# Editing a nanobody against an Aureimonas DUF4174 protein

The surface this nanobody covers is mostly loop, with a short piece of strand and a little helix. It belongs to the target, a DUF4174 domain-containing protein from Aureimonas.

Target sequence: MANPLAAVRWEQRVLLLFGREPAIQEQMGKLAIDENGLIERRLLVLSVDATVETFAGQPPAMLPSATDLRRQFGVDADSFYTAVLVGLDGGEKWRSTEITAPETIFAVIDAMPMRRAGSEPPRQP

Starting nanobody: EVQLVESGGGLVQAGGSLRLSCAASGFTIRDFNAYWYRQAPGKEREWVAAINTEGSAGYADSVKGRFTISRDNSKNTVYLQMNSLKPEDTAVYYCNVYSDSIYRPLFDYWGQGTQVTVSS

All structures and outcomes here are computed predictions, and none comes from an experiment. Residues are numbered sequentially along each chain, without an antibody numbering scheme. Every edit is to the binder, and each variant is made from the incumbent, the best design so far.

## CDR3 and CDR1 at the target's helix and strand

The predicted affinity conferred by N96K and Y98P trails that of the starting design by a wide margin. In CDR3, Y98 rests against target P113, which N96 only grazes. The variant cannot be placed reliably on the target. Proline removes the aromatic ring and constrains the backbone, while lysine adds a charge, so either could be responsible.

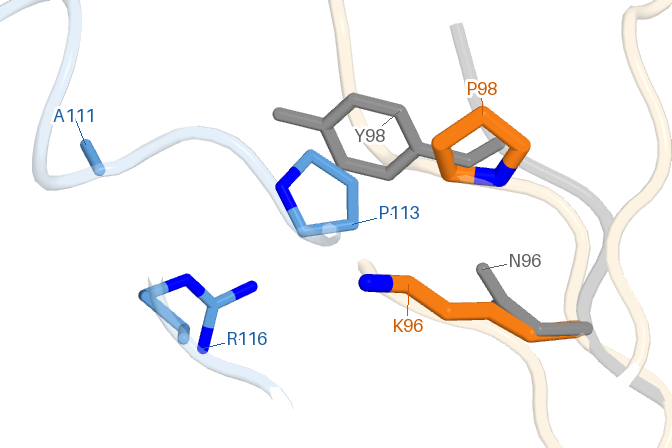
Y98P and N96K overlaid on the incumbent's pose near target A111, P113 and R116, with old side chains gray, new ones orange and target residues blue. Each close-up shows one of several predicted models, with close polar atoms joined by dashes; only those that persist from model to model count as bonds in the text.

The Y35L and A57S variant is predicted to be a far weaker binder than the incumbent. Y35 in CDR1 lies against target M114, and A57 in CDR2 brushes target W10. No dependable pose remains. Aromatic rings pair well with methionine, and leucine may be a poor substitute.

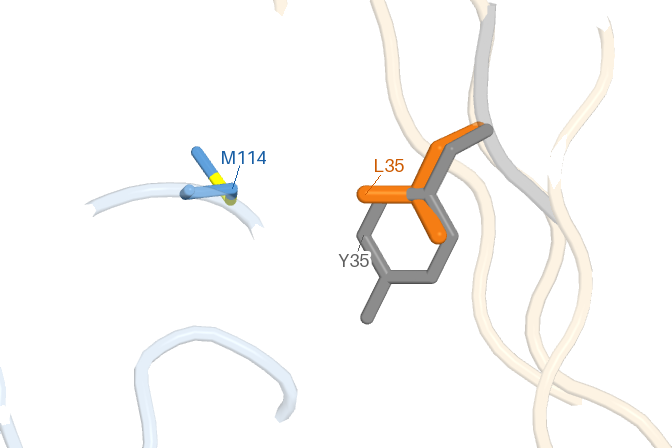
Y35L on the incumbent's pose, beside target M114.

Against the target, the S56L and D100S form is predicted to perform far worse than the incumbent. S56 in CDR2 hydrogen-bonds to target W10, while D100 in CDR3 lies along target K93 and forms a salt bridge with it. The edits remove both a hydroxyl and a charge, which may explain why the binder's position becomes uncertain.

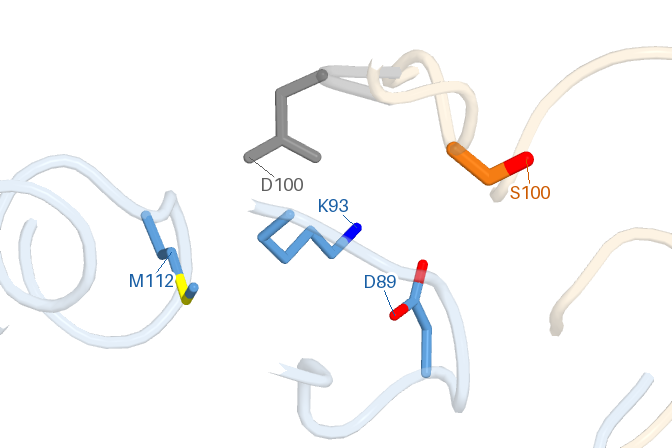
D100S on the incumbent's pose, with target D89, K93 and M112.

## CDR2 around target W10

Relative to the incumbent, I51L with G58K is expected to bind far worse. Both original residues sit at the fringe of target W10, so their slight contacts do not explain why the variant finds no clear placement. Lysine may need room that glycine does not.

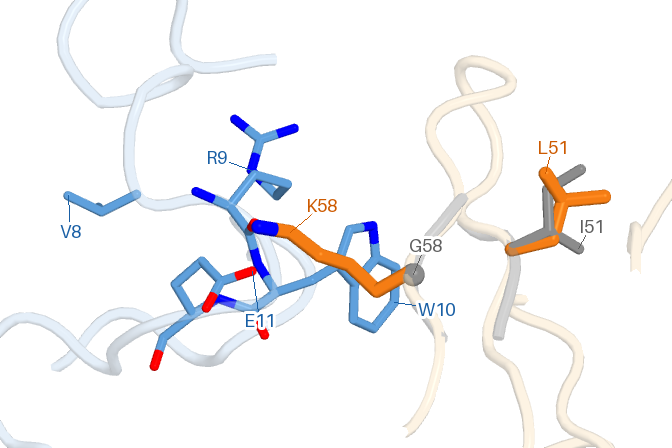
G58K and I51L on the incumbent's pose, near target V8, R9, W10 and E11.

When E54V and S56L are introduced into the incumbent, modelled binding declines sharply. E54 forms a salt bridge with target R9, next to the hydrogen bonds between binder S56 and target W10. Hydrocarbon side chains cannot supply such polar interactions, a plausible reason the pose is left unresolved.

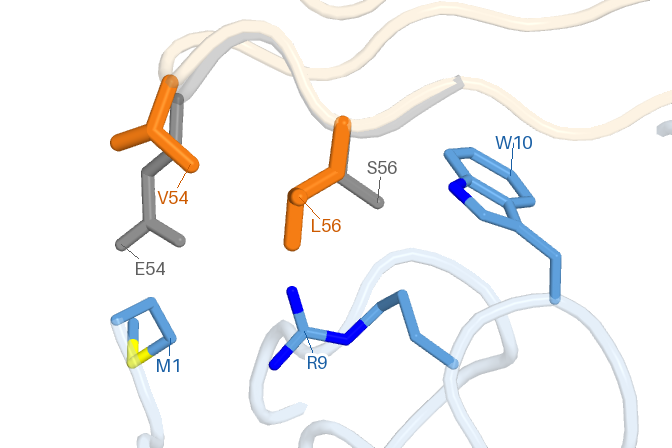
S56L and E54V on the incumbent's pose, with target M1, R9 and W10.

## The binder's loops at target P113, D89, W10 and E92

Relative to the incumbent, Y98H and Y103H make the nanobody a better predicted binder, and both CDR3 edits are carried forward. H98 keeps a ring against target P113. Y103 skims target E92 and R95, whereas H103 has no lasting contact.

Elsewhere, binder D100 gains contact with target P113, N33 stops nestling against target D89 but keeps its hydrogen bond, and framework Y37 loses its hydrogen bond to the target's P113 backbone. The smaller ring at 98 may let the interface settle differently, though neither edit is tested alone.

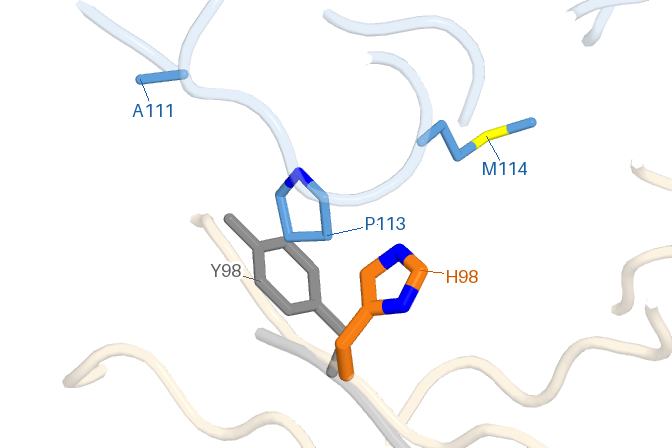
Y98H beside target A111, P113 and M114.

The computed affinity with N33Y and H98Y falls far below the new incumbent's. N33 in CDR1 hydrogen-bonds to target D89 and H98 meets target P113, but the variant has no trustworthy pose. Since the starting design docks with Y98, suspicion falls on the bulky Y33, although the reversion may also cost something.

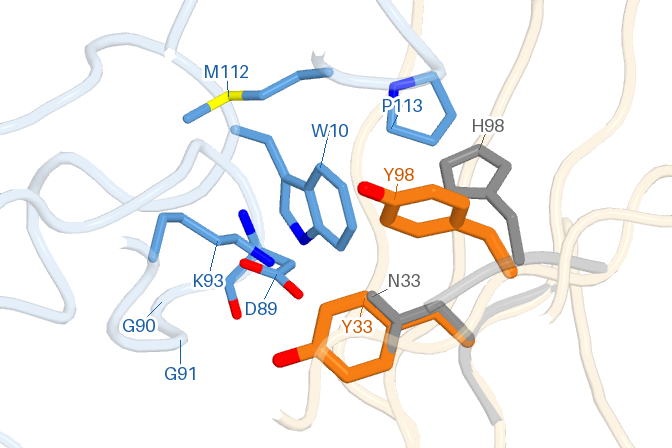
H98Y and N33Y on the incumbent's pose, with target residues including W10, D89, K93 and P113.

Built from the incumbent, the S56N and S101K variant is predicted to be much the weaker binder. S56 hydrogen-bonds to target W10, and S101 in CDR3 grazes target E92 and K93; after the edits, placement is uncertain. Asparagine may have an unsuitable reach for serine's bond, or lysine may be repelled by target K93.

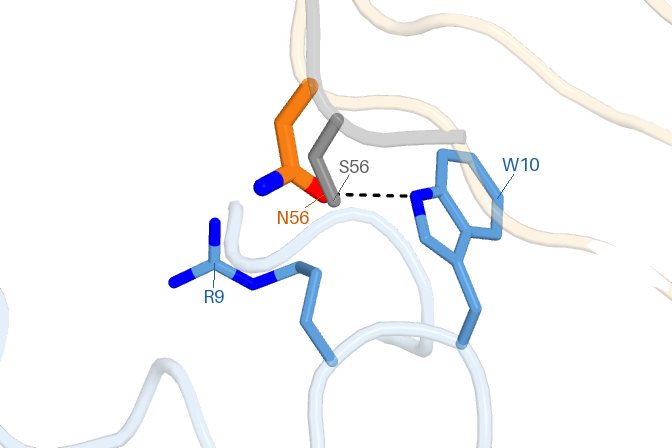
S56N beside target R9 and W10.

The F32V and S101N form is predicted to perform better against the target than the incumbent, and replaces it. Position 32 in CDR1 makes no persistent contact before or after. N101 touches target E92 and K93 as lightly as serine does, and also reaches target G91. So small a change in contacts does not explain the gain.

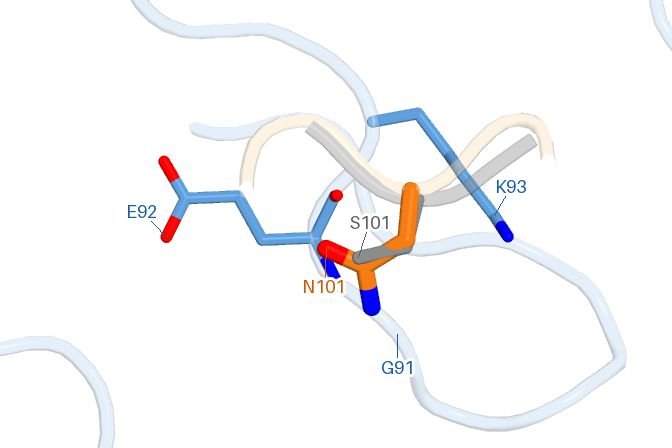
S101N near target G91, E92 and K93.

## CDR2 at target W10 and CDR3 along target E92 and K93

Compared with this incumbent, S56R with A57V is expected to bind far worse. S56 hydrogen-bonds to target W10, with A57 just within reach of it, and the variant lacks a convincing pose. Arginine can donate hydrogen bonds, but is probably too long to stand in for serine.

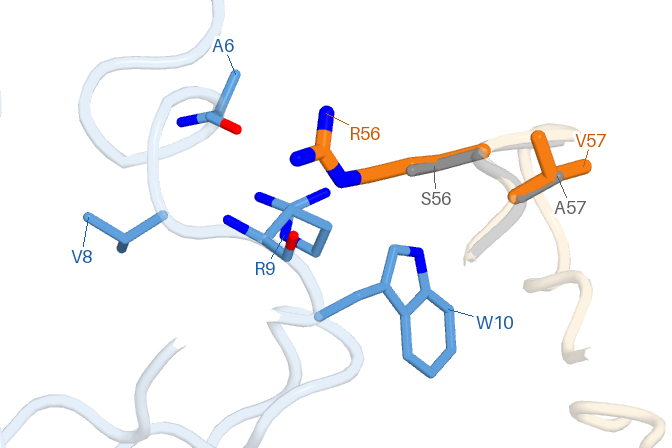
S56R and A57V on the incumbent's pose, near target A6, V8, R9 and W10.

When I51V and I102L enter the incumbent, predicted binding declines. Position 51 still brushes target W10. L102 lies against target E92 and K93 as I102 does, but the backbone-to-backbone hydrogen bond with E92 disappears. Isoleucine branches close to the main chain and favors extended conformations, so it may help align that bond.

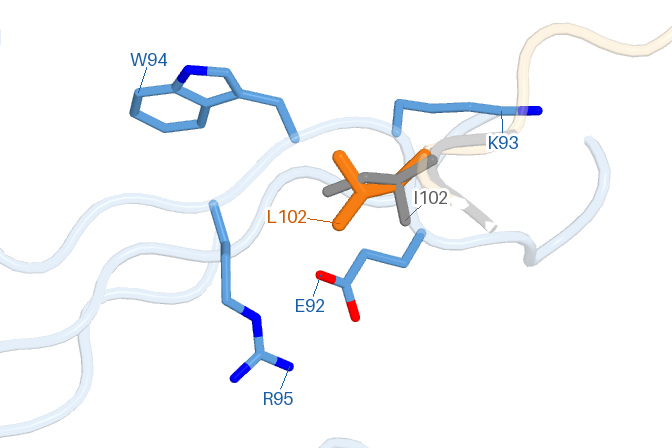
I102L beside target E92, K93, W94 and R95.

N52R and N101L make the nanobody a far poorer predicted binder than the incumbent. N52 in CDR2 both leans on target W10 and hydrogen-bonds to the target's D89 backbone, whereas N101 makes only glancing contacts. The variant cannot be positioned with confidence, perhaps because arginine overshoots a gap that asparagine spans.

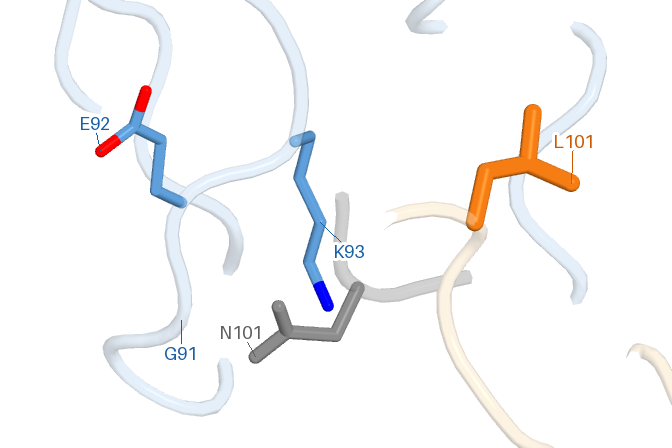
N101L on the incumbent's pose, near target G91, E92 and K93.

The modelled affinity conferred by S56D and G58R lags far behind the incumbent's. S56 hydrogen-bonds to target W10 and G58 skims it, but no reliable arrangement emerges for their replacements. Both edits add bulk and charge where small, neutral residues may fit best.

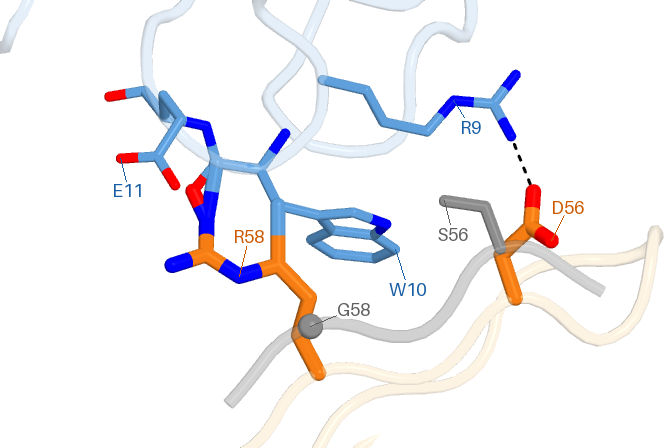
G58R and S56D beside target R9, W10 and E11.

## CDR1 at target M114 and CDR3 at target E92

The Y35E and I102P variant is computed to be a far weaker binder than the incumbent. Y35 now contacts target W10 as well as M114, and I102 makes its backbone bond to target E92. Glutamate puts a charge against nonpolar side chains, and proline lacks a backbone NH. Either could account for the absence of a settled pose.

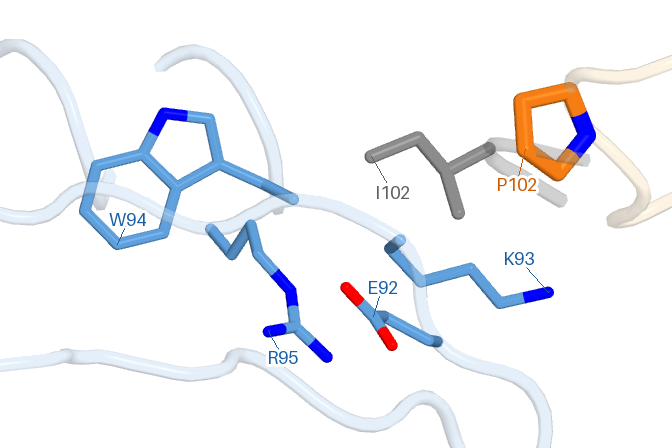
I102P on the incumbent's pose, beside target E92, K93, W94 and R95.

Against the target, the Y35F and I102M form is predicted to perform far worse than the incumbent. The same contacts are at stake, and the pose is again undefined despite milder chemistry. Phenylalanine lacks only tyrosine's hydroxyl, and methionine is hydrophobic but unbranched. Exact shape may matter at one or both sites; the contacts do not say which.

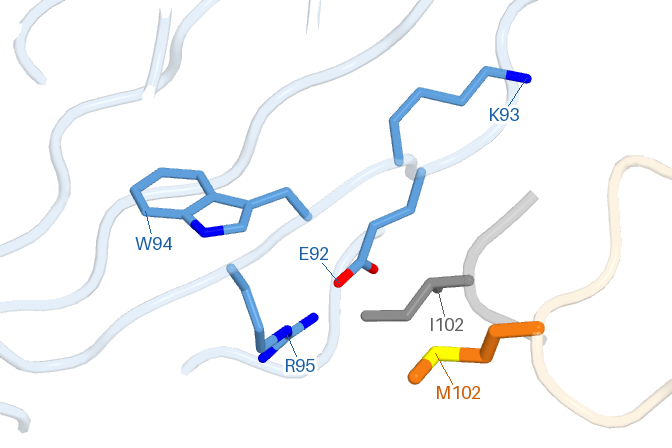
I102M on the incumbent's pose, beside target E92, K93, W94 and R95.

## In and around the target's W10 site

Relative to the incumbent, N52A with G58F is expected to bind far worse. Alanine is probably too short to link target W10 and D89 as N52 does, and phenylalanine adds a large ring where G58 only just meets W10. The variant has no credible placement.

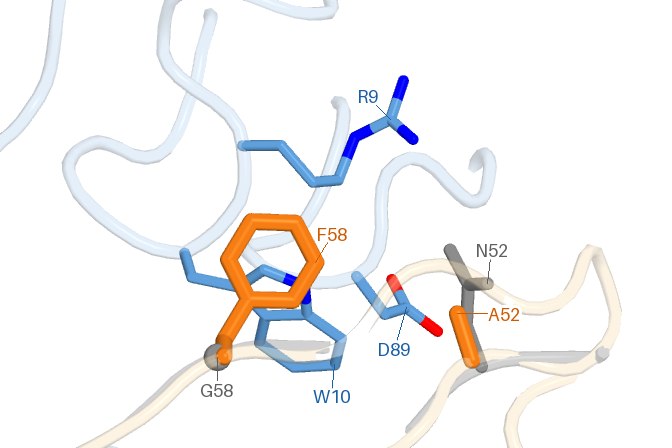
N52A and G58F on the incumbent's pose, with target R9, W10 and D89.

When A57T and L106K are introduced into the incumbent, predicted binding improves, and both edits are kept. T57 grazes target W10 just as alanine does, and position 106 in CDR3 has no consistent contact in either form. However, binder H103 now rests against target E92 and hydrogen-bonds to it. This suggests an indirect effect on CDR3, which cannot be assigned to one edit.

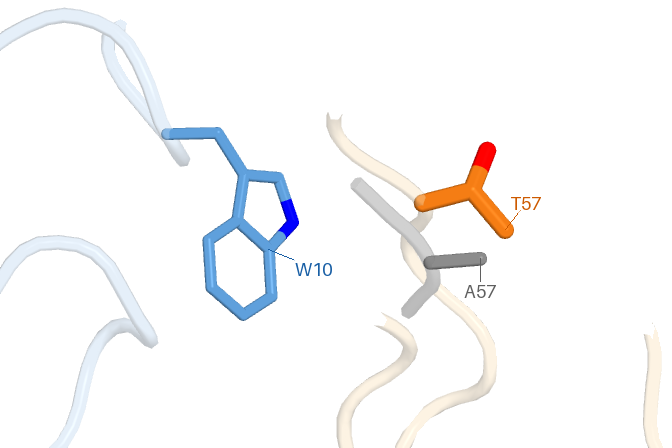
A57T beside target W10.

## The whole interface

The best design overall carries F32V, A57T, Y98H, S101N, Y103H and L106K. It is predicted to bind far better than the start, with moderate confidence in its modelled interface.

Final nanobody: EVQLVESGGGLVQAGGSLRLSCAASGFTIRDVNAYWYRQAPGKEREWVAAINTEGSTGYADSVKGRFTISRDNSKNTVYLQMNSLKPEDTAVYYCNVHSDNIHRPKFDYWGQGTQVTVSS

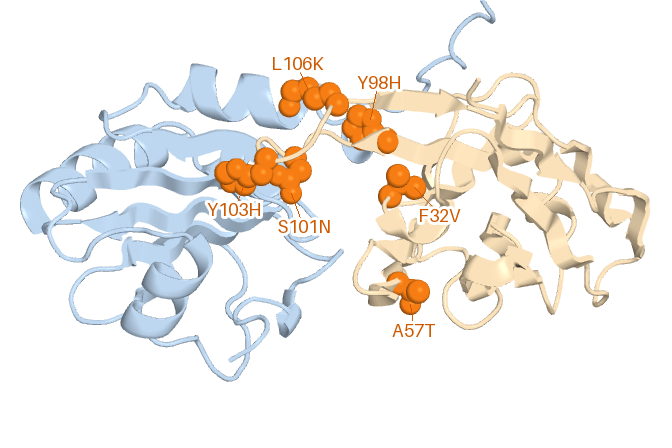
The final complex, with the target pale blue, the binder pale orange and side chains that differ from the start as orange spheres.

Because every variant carries paired edits, preferences at single positions are inferences. Around target W10, the predictions favor compact binder residues: A50, hydrogen-bonding N52 and S56, and G58. They favor aromatic Y35 and framework W47 against target M114, a ring such as H98 against target P113, and a small polar N33 at target D89.

Along target E92 and K93, they favor an acidic D100, a branched I102 with its backbone hydrogen bond, and a polar ring at H103. Further support comes from binder E54 at target N3, and from framework K64, R45 and W110 at target E11, G118 and P122, respectively.

The predictions argue against replacing binder Y35, N52, S56 or I102, enlarging N33 or G58, and putting proline at CDR3 contacts. They favor preserving the chemistry of these central contacts while adjusting residues that touch the target lightly or not at all.